# Side chains at a minibinder's interface with TorS

The starting design is a 63-residue minibinder that lays two helices and their connecting loop against the bacterial sensor protein TorS. These structures and outcomes are all model predictions, untested by experiment.

Target sequence: MFRKRDGEAILARDLKKTCNMMDIVAPVPGTKRILIVDDDPLTAQALVRSLRQDGHDILVIGNGMRALYEIQANPYALVFLEIQISDKSGMYVLREIRRTSPSTCVVVMSVDIPNDEVKEAIERFAQLFLPKPFEMLQVRKLATQALAKADPH

Starting design: MMTPEDERRFERLERKMEEKSANSPNYGPPTPEEEALLRAFDILFHPDDYTEEEKEEAYAAFD

The binder's first helix faces target Asn63, Met65, Arg66 and Tyr69. Its connecting loop runs beside target Ser86 and Lys88, and its second helix reaches Met65, Leu68, Gln72, Tyr92 and Glu96. Every substitution is in the binder, and residues cited from position 63 upward belong to the target. Each candidate is compared with the reference, the best design so far.

## The helices and the Met65 surface

Problem: How does the design fare with tryptophan in place of Phe45, in the second helix?

Solution: It ranks lower. Phe45 rests against target Leu68, Tyr69 and Gln72, whereas the candidate cannot be placed reliably. The larger ring may fit this space poorly.

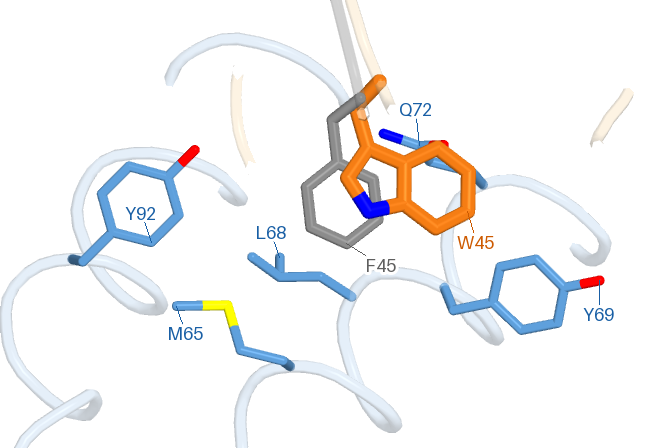
Tryptophan in place of Phe45 (old side chain gray, new orange), overlaid on the reference pose near target Leu68, Tyr69 and Gln72 (blue). The close-ups each come from a single predicted structure, whose polar contacts are dashed; the text goes by what most predictions agree on, which may be fewer bonds.

Problem: What follows from phenylalanine in place of Asp42, in the same helix?

Solution: Computed binding goes down sharply. Asp42 hydrogen-bonds to target Tyr92, though it lies near the like charge of Glu96. Phenylalanine removes that repulsion but cannot keep the bond, which may matter more. No dependable pose emerges.

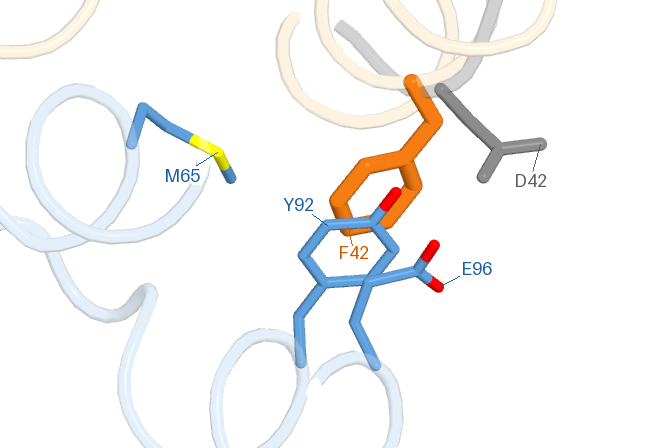
Phenylalanine in place of Asp42, overlaid on the reference pose near target Tyr92 and Glu96.

Problem: What about tryptophan in place of Phe10, aspartate in place of Glu14, glutamate in place of Asp42 and tyrosine in place of Phe45?

Solution: The candidate ranks far lower, with an uncertain pose. The original rings flank target Tyr69, while the acids bond to Asn63, Arg66 and Tyr92. Each swap is conservative but alters size or reach, and none can be blamed individually.

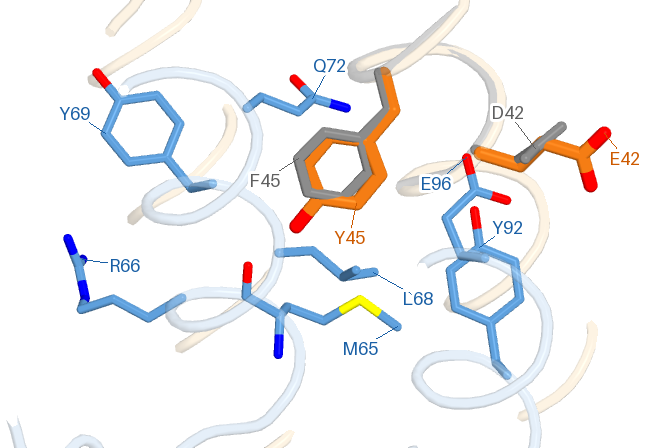
Tyrosine in place of Phe45 and glutamate in place of Asp42, overlaid on the reference pose near target Tyr69 and Tyr92.

Problem: What does proline in place of Glu14 do in the first helix?

Solution: Predicted affinity decreases steeply, and the placement becomes unreliable. Glu14 hydrogen-bonds to target Asn63 and forms a salt bridge with Arg66. Proline can do neither and, lacking a backbone amide hydrogen, probably distorts the helix.

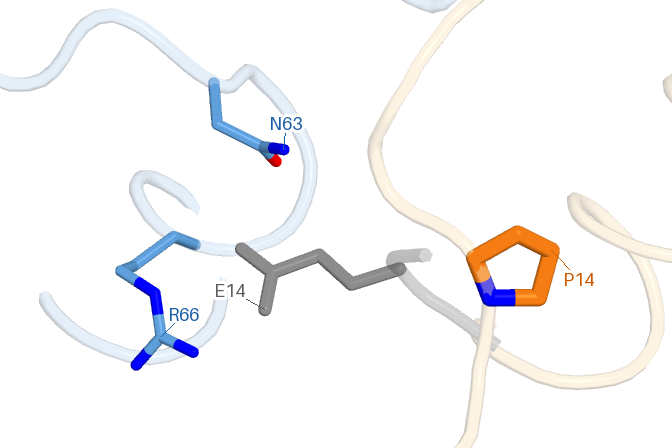
Proline in place of Glu14, overlaid on the reference pose near target Asn63 and Arg66.

Problem: How does glutamate in place of Phe41, in the second helix, compare?

Solution: It is computed to be highly unfavorable. Phe41 lies against target Met65, a natural partner for an aromatic ring. A charge is probably costly on this nonpolar surface, and no trustworthy pose results.

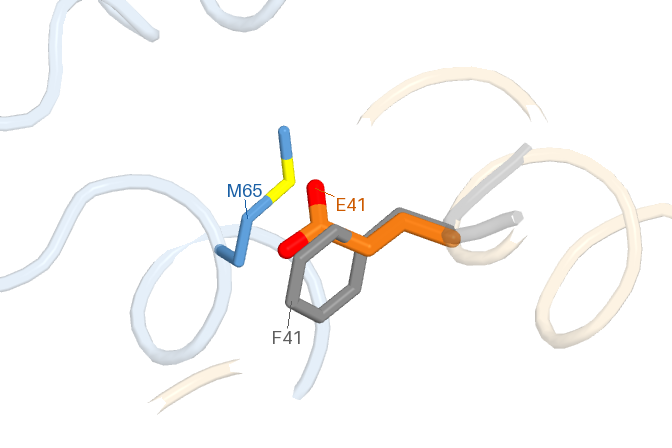
Glutamate in place of Phe41, overlaid on the reference pose near target Met65.

## The loops and helical faces

Problem: What happens with tyrosine in place of Asn26, in the connecting loop, and methionine in place of Phe45?

Solution: Computed binding goes down a long way. Asn26 touches target Ser86, and Phe45 covers Leu68, Tyr69 and Gln72. Added bulk in the loop or loss of the ring could be responsible, but the unresolved pose cannot distinguish them.

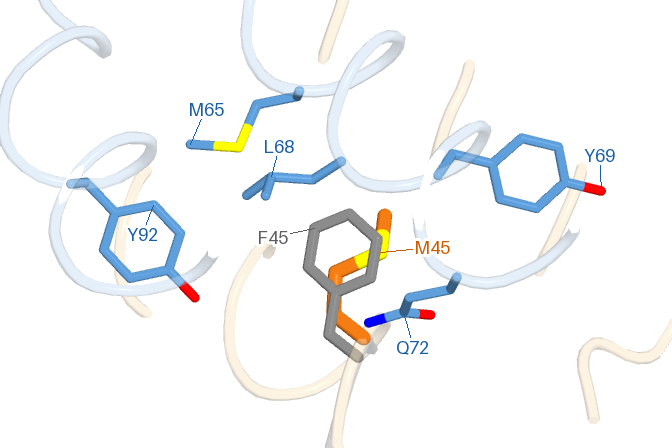
Methionine in place of Phe45, overlaid on the reference pose near target Leu68, Tyr69 and Gln72.

Problem: What is the effect of tyrosine in place of Met2, near the N-terminus, with glutamine in place of Glu11 in the first helix?

Solution: The pair ranks lower, without a reliable pose. Met2 leans on target Tyr69, and Glu11 only grazes Arg66. These modest contacts do little to explain the result.

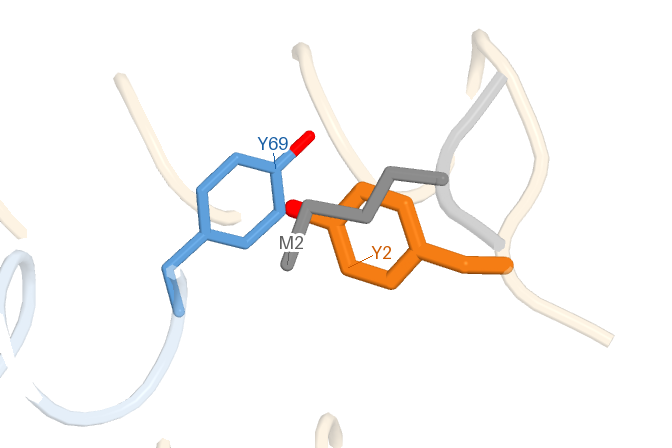
Tyrosine in place of Met2, with target Tyr69.

Problem: How does a candidate fare with phenylalanine in place of Glu14, aspartate in place of Asn26, isoleucine in place of Asp42 and asparagine in place of His46?

Solution: Predicted affinity decreases greatly, and the pose is uncertain. In the reference these positions meet target Asn63 and Arg66, Ser86, Tyr92, and Glu96 and Arg99, respectively. Disturbing so many polar contacts plausibly hurts, though no single cause is isolated.

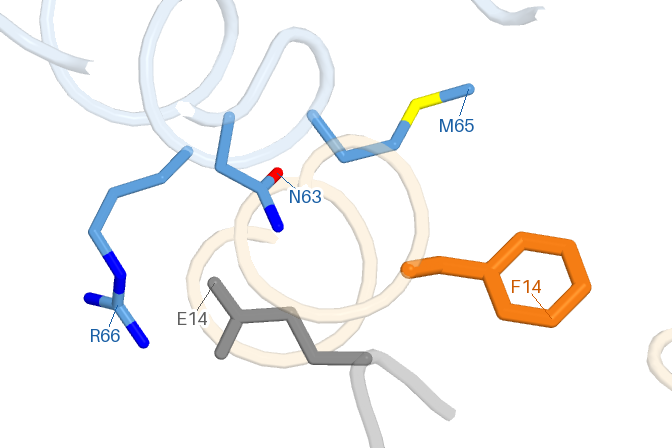
Phenylalanine in place of Glu14, overlaid on the reference pose near target Asn63 and Arg66.

Problem: What does isoleucine in place of Phe10 do in the first helix?

Solution: It ranks far lower and finds no convincing placement. Phe10 spans target Met65, Arg66 and Tyr69. Isoleucine is also hydrophobic, but its shorter, branched shape probably cannot cover the same surface.

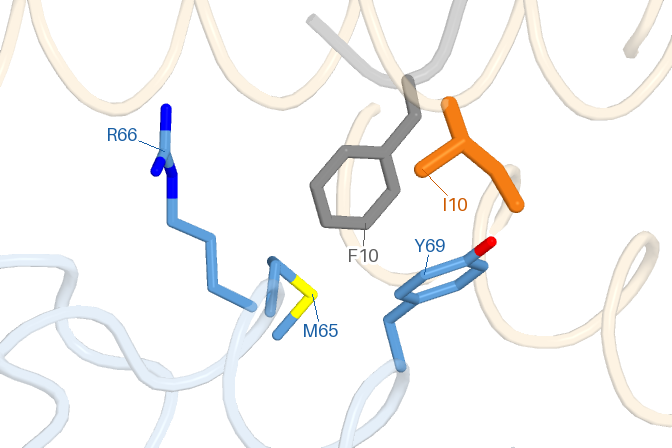
Isoleucine in place of Phe10, with target Met65, Arg66 and Tyr69.

Problem: What about glutamine in place of Glu7, leucine in place of Glu34, leucine in place of Phe41 and alanine in place of Asp42?

Solution: The set is computed to be very unfavorable, with no dependable pose. The original residues engage target Tyr69, Lys88, Met65 and Tyr92, in that order. Shrinking positions 41 and 42 may weaken the second helix's hold, but the effects are inseparable here.

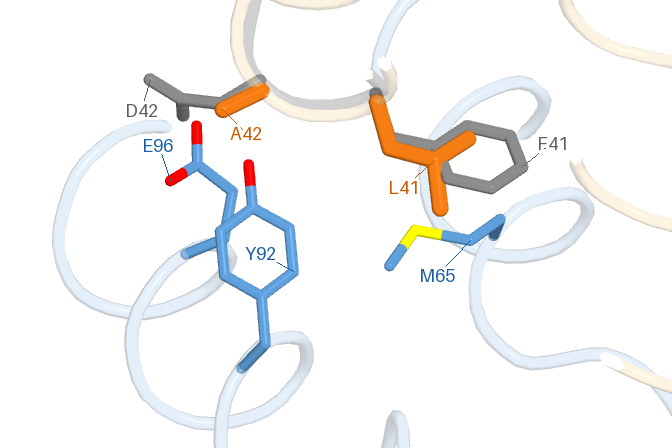
Alanine in place of Asp42 and leucine in place of Phe41, overlaid on the reference pose near target Met65 and Tyr92.

Problem: What comes of arginine in place of Glu7, isoleucine in place of Phe10, proline in place of Glu14 and isoleucine in place of Glu34?

Solution: Computed binding goes down markedly, leaving the pose in doubt. Ile10 and Pro14, at positions facing target Arg66, each rank far lower alone. The result therefore says little about Glu7's hydrogen bond to Tyr69 or Glu34's salt bridge with Lys88.

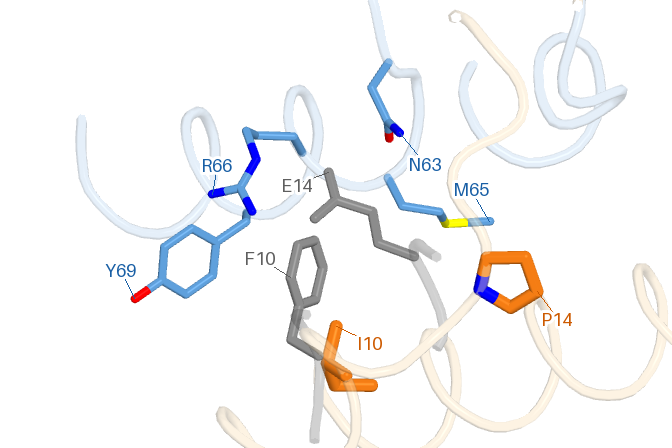
Isoleucine in place of Phe10 and proline in place of Glu14, overlaid on the reference pose near target Asn63, Met65, Arg66 and Tyr69.

## Around Lys88 and the polar edges

Problem: What happens with phenylalanine in place of Glu11 and proline in place of Asn26?

Solution: Predicted affinity increases, and this candidate becomes the reference. Where Glu11 brushed target Arg66, Phe11 lies against Tyr69. Pro26 trades Asn26's contact with Ser86 for light touches on Ile85, Ser86 and Lys88.

Binder Ser21 now meets Asp87 but loses its hydrogen bond to the Ser86 backbone. Glu14's salt bridge and Phe45's contact with Tyr69 also disappear. The new aromatic contact, a stiffer loop or both may outweigh these losses.

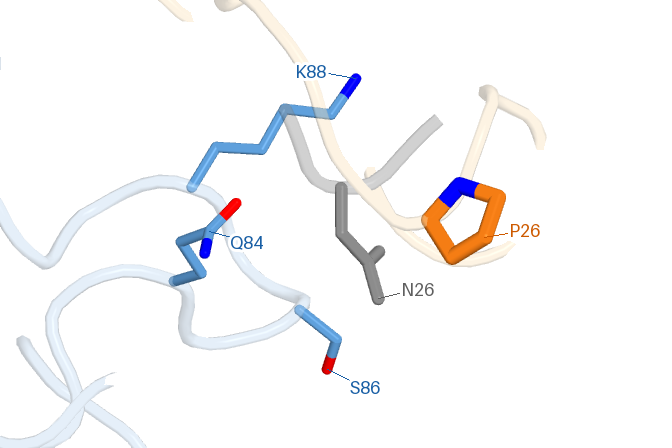
Proline in place of Asn26, with target Gln84, Ser86 and Lys88.

Problem: How do methionine in place of Tyr27 and arginine in place of His46, both in loops, compare?

Solution: The candidate ranks far lower and cannot be positioned with confidence. Tyr27 touches target Gln84, while His46 hydrogen-bonds to Glu96 and rests against Arg99. Arginine might be repelled by Arg99, though neither substitution is tested alone.

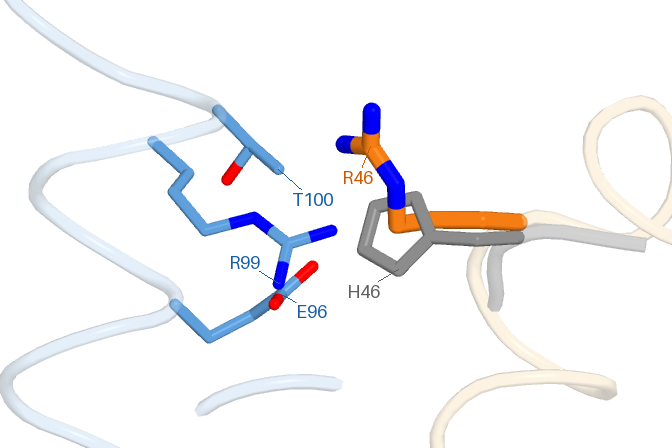
Arginine in place of His46, with target Glu96, Arg99 and Thr100.

Problem: What follows from phenylalanine in place of Glu14 with asparagine in place of His46?

Solution: This is computed to be strongly unfavorable, and the pose is unresolved. Glu14 bonds to target Asn63 and His46 to Glu96. The ring may crowd its site, or asparagine may fall short of Glu96.

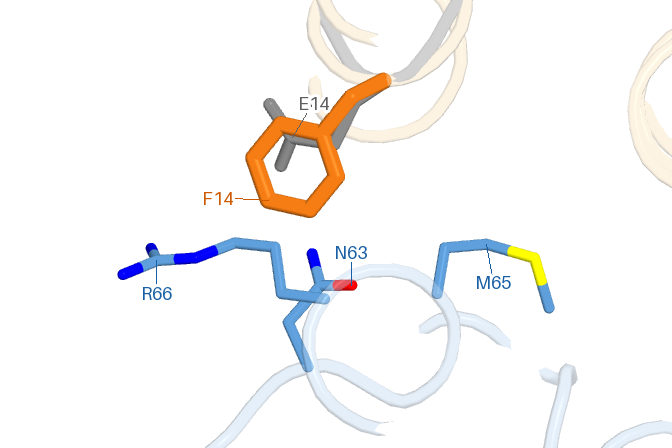
Phenylalanine in place of Glu14, overlaid on the reference pose near target Asn63 and Arg66.

Problem: What does glutamine in place of Glu34 do in the second helix?

Solution: Computed binding goes up, so Gln34 joins the reference. It still lies against target Lys88 but gives up the salt bridge. Binder Ser24 also loses its hydrogen bond to Lys88, and Tyr27 leaves Gln84. The contacts do not explain the gain, although exposed salt bridges often contribute little.

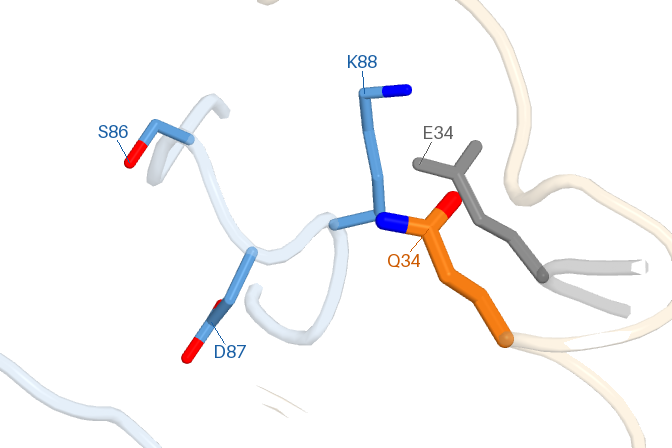
Glutamine in place of Glu34, with target Ser86, Asp87 and Lys88.

## Between Arg66 and Glu96

Problem: What about lysine in place of Glu7, leucine in place of Glu14, asparagine in place of Tyr27 and arginine in place of Phe45?

Solution: The candidate ranks higher, and all four substitutions are carried forward. Arg45 keeps the ring's contacts with target Leu68 and Tyr92, drops Gln72 and adds a salt bridge with Glu96. Asn27 hydrogen-bonds through its backbone to Lys88, which Tyr27 only skimmed.

Leu14 rests on Arg66 without Glu14's bond to Asn63 or its salt bridge, which had returned in the reference. Binder Glu18 now pairs with Arg66 instead. Lys7 loses the hydrogen bond to Tyr69 and scarcely reaches it. Arginine's nonpolar stem and charged tip seem well matched to their site, but the gain belongs to the set.

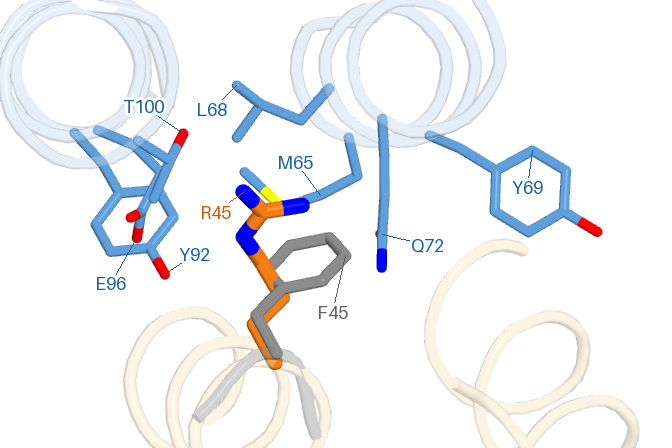
Arginine in place of Phe45, with target Leu68, Gln72, Tyr92 and Glu96.

Problem: What is the effect of tyrosine in place of Phe41 with lysine in place of Arg45?

Solution: Predicted affinity decreases sharply. Tyr41 keeps target Met65 and adds Leu68 and Tyr92. Lys45 hydrogen-bonds to Gln72 but gives up Leu68, Tyr92 and the Glu96 salt bridge. Elsewhere, binder Met17 gains contact with Met65, and Asp42 pairs with Arg99. Losing arginine's interactions or burying tyrosine's hydroxyl may cost more than these additions return.

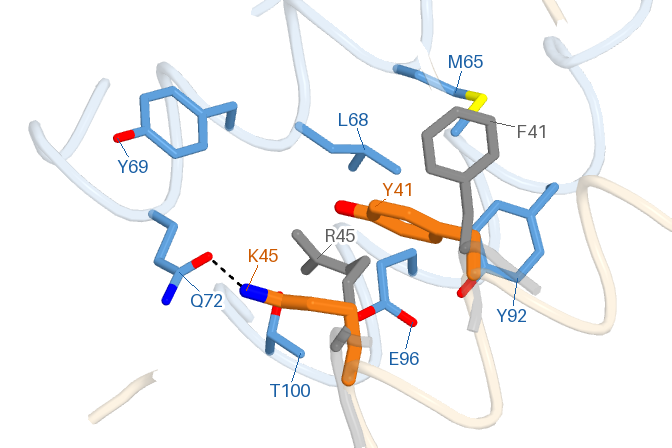
Lysine in place of Arg45 and tyrosine in place of Phe41, with target Met65, Leu68, Gln72, Tyr92 and Glu96.

Problem: How does the design fare with glycine in place of Pro30, in the connecting loop, and glycine in place of Phe41?

Solution: It ranks far lower, with no reliable pose. Pro30 lies against target Lys88 and Phe41 against Met65. Glycine removes both side chains and probably loosens the backbone.

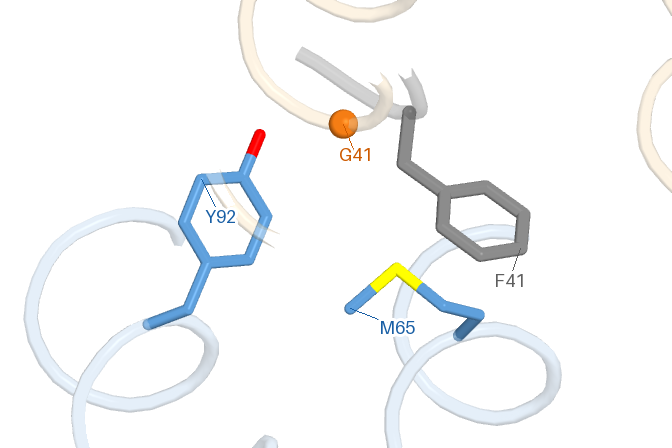
Glycine in place of Phe41, overlaid on the reference pose near target Met65 and Tyr92.

## What TorS asks of a binder

The best design carries Lys7, Phe11, Leu14, Pro26, Asn27, Gln34 and Arg45. It ranks far higher than the start, and its interface is predicted with confidence.

Final design: MMTPEDKRRFFRLLRKMEEKSANSPPNGPPTPEQEALLRAFDILRHPDDYTEEEKEEAYAAFD

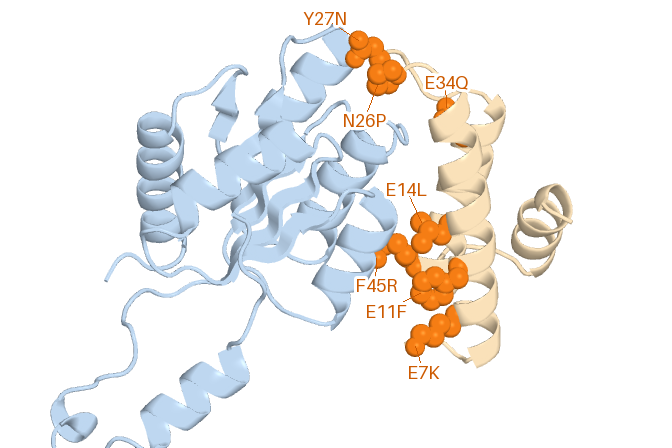
The final complex, with the target pale blue, the binder pale orange and side chains that differ from the start as orange spheres.

The predictions favor phenylalanine at binder positions 10 and 41, covering target Met65 and, from position 10, Tyr69. Beside them, they favor a side chain at 45 that lies along Leu68 and Tyr92 and pairs with Glu96, as arginine does, although it arrives with other substitutions. Asp42 and His46 supply hydrogen bonds to Tyr92 and Glu96, and every candidate replacing either ranks far lower.

Target Arg66 accepts Leu14 alongside a salt bridge from Glu18, while Arg99 pairs with binder Asp49. Target Lys88 is held by backbone hydrogen bonds from Pro25 and Asn27 and by contact with Pro30 and Gln34, where neutral glutamine is preferred to glutamate.

The predictions argue against proline at 14, isoleucine at 10, a negative charge at 41, phenylalanine at 42 and tryptophan at 45. They favor side chains that fit these surfaces over ones that are merely larger or more hydrophobic.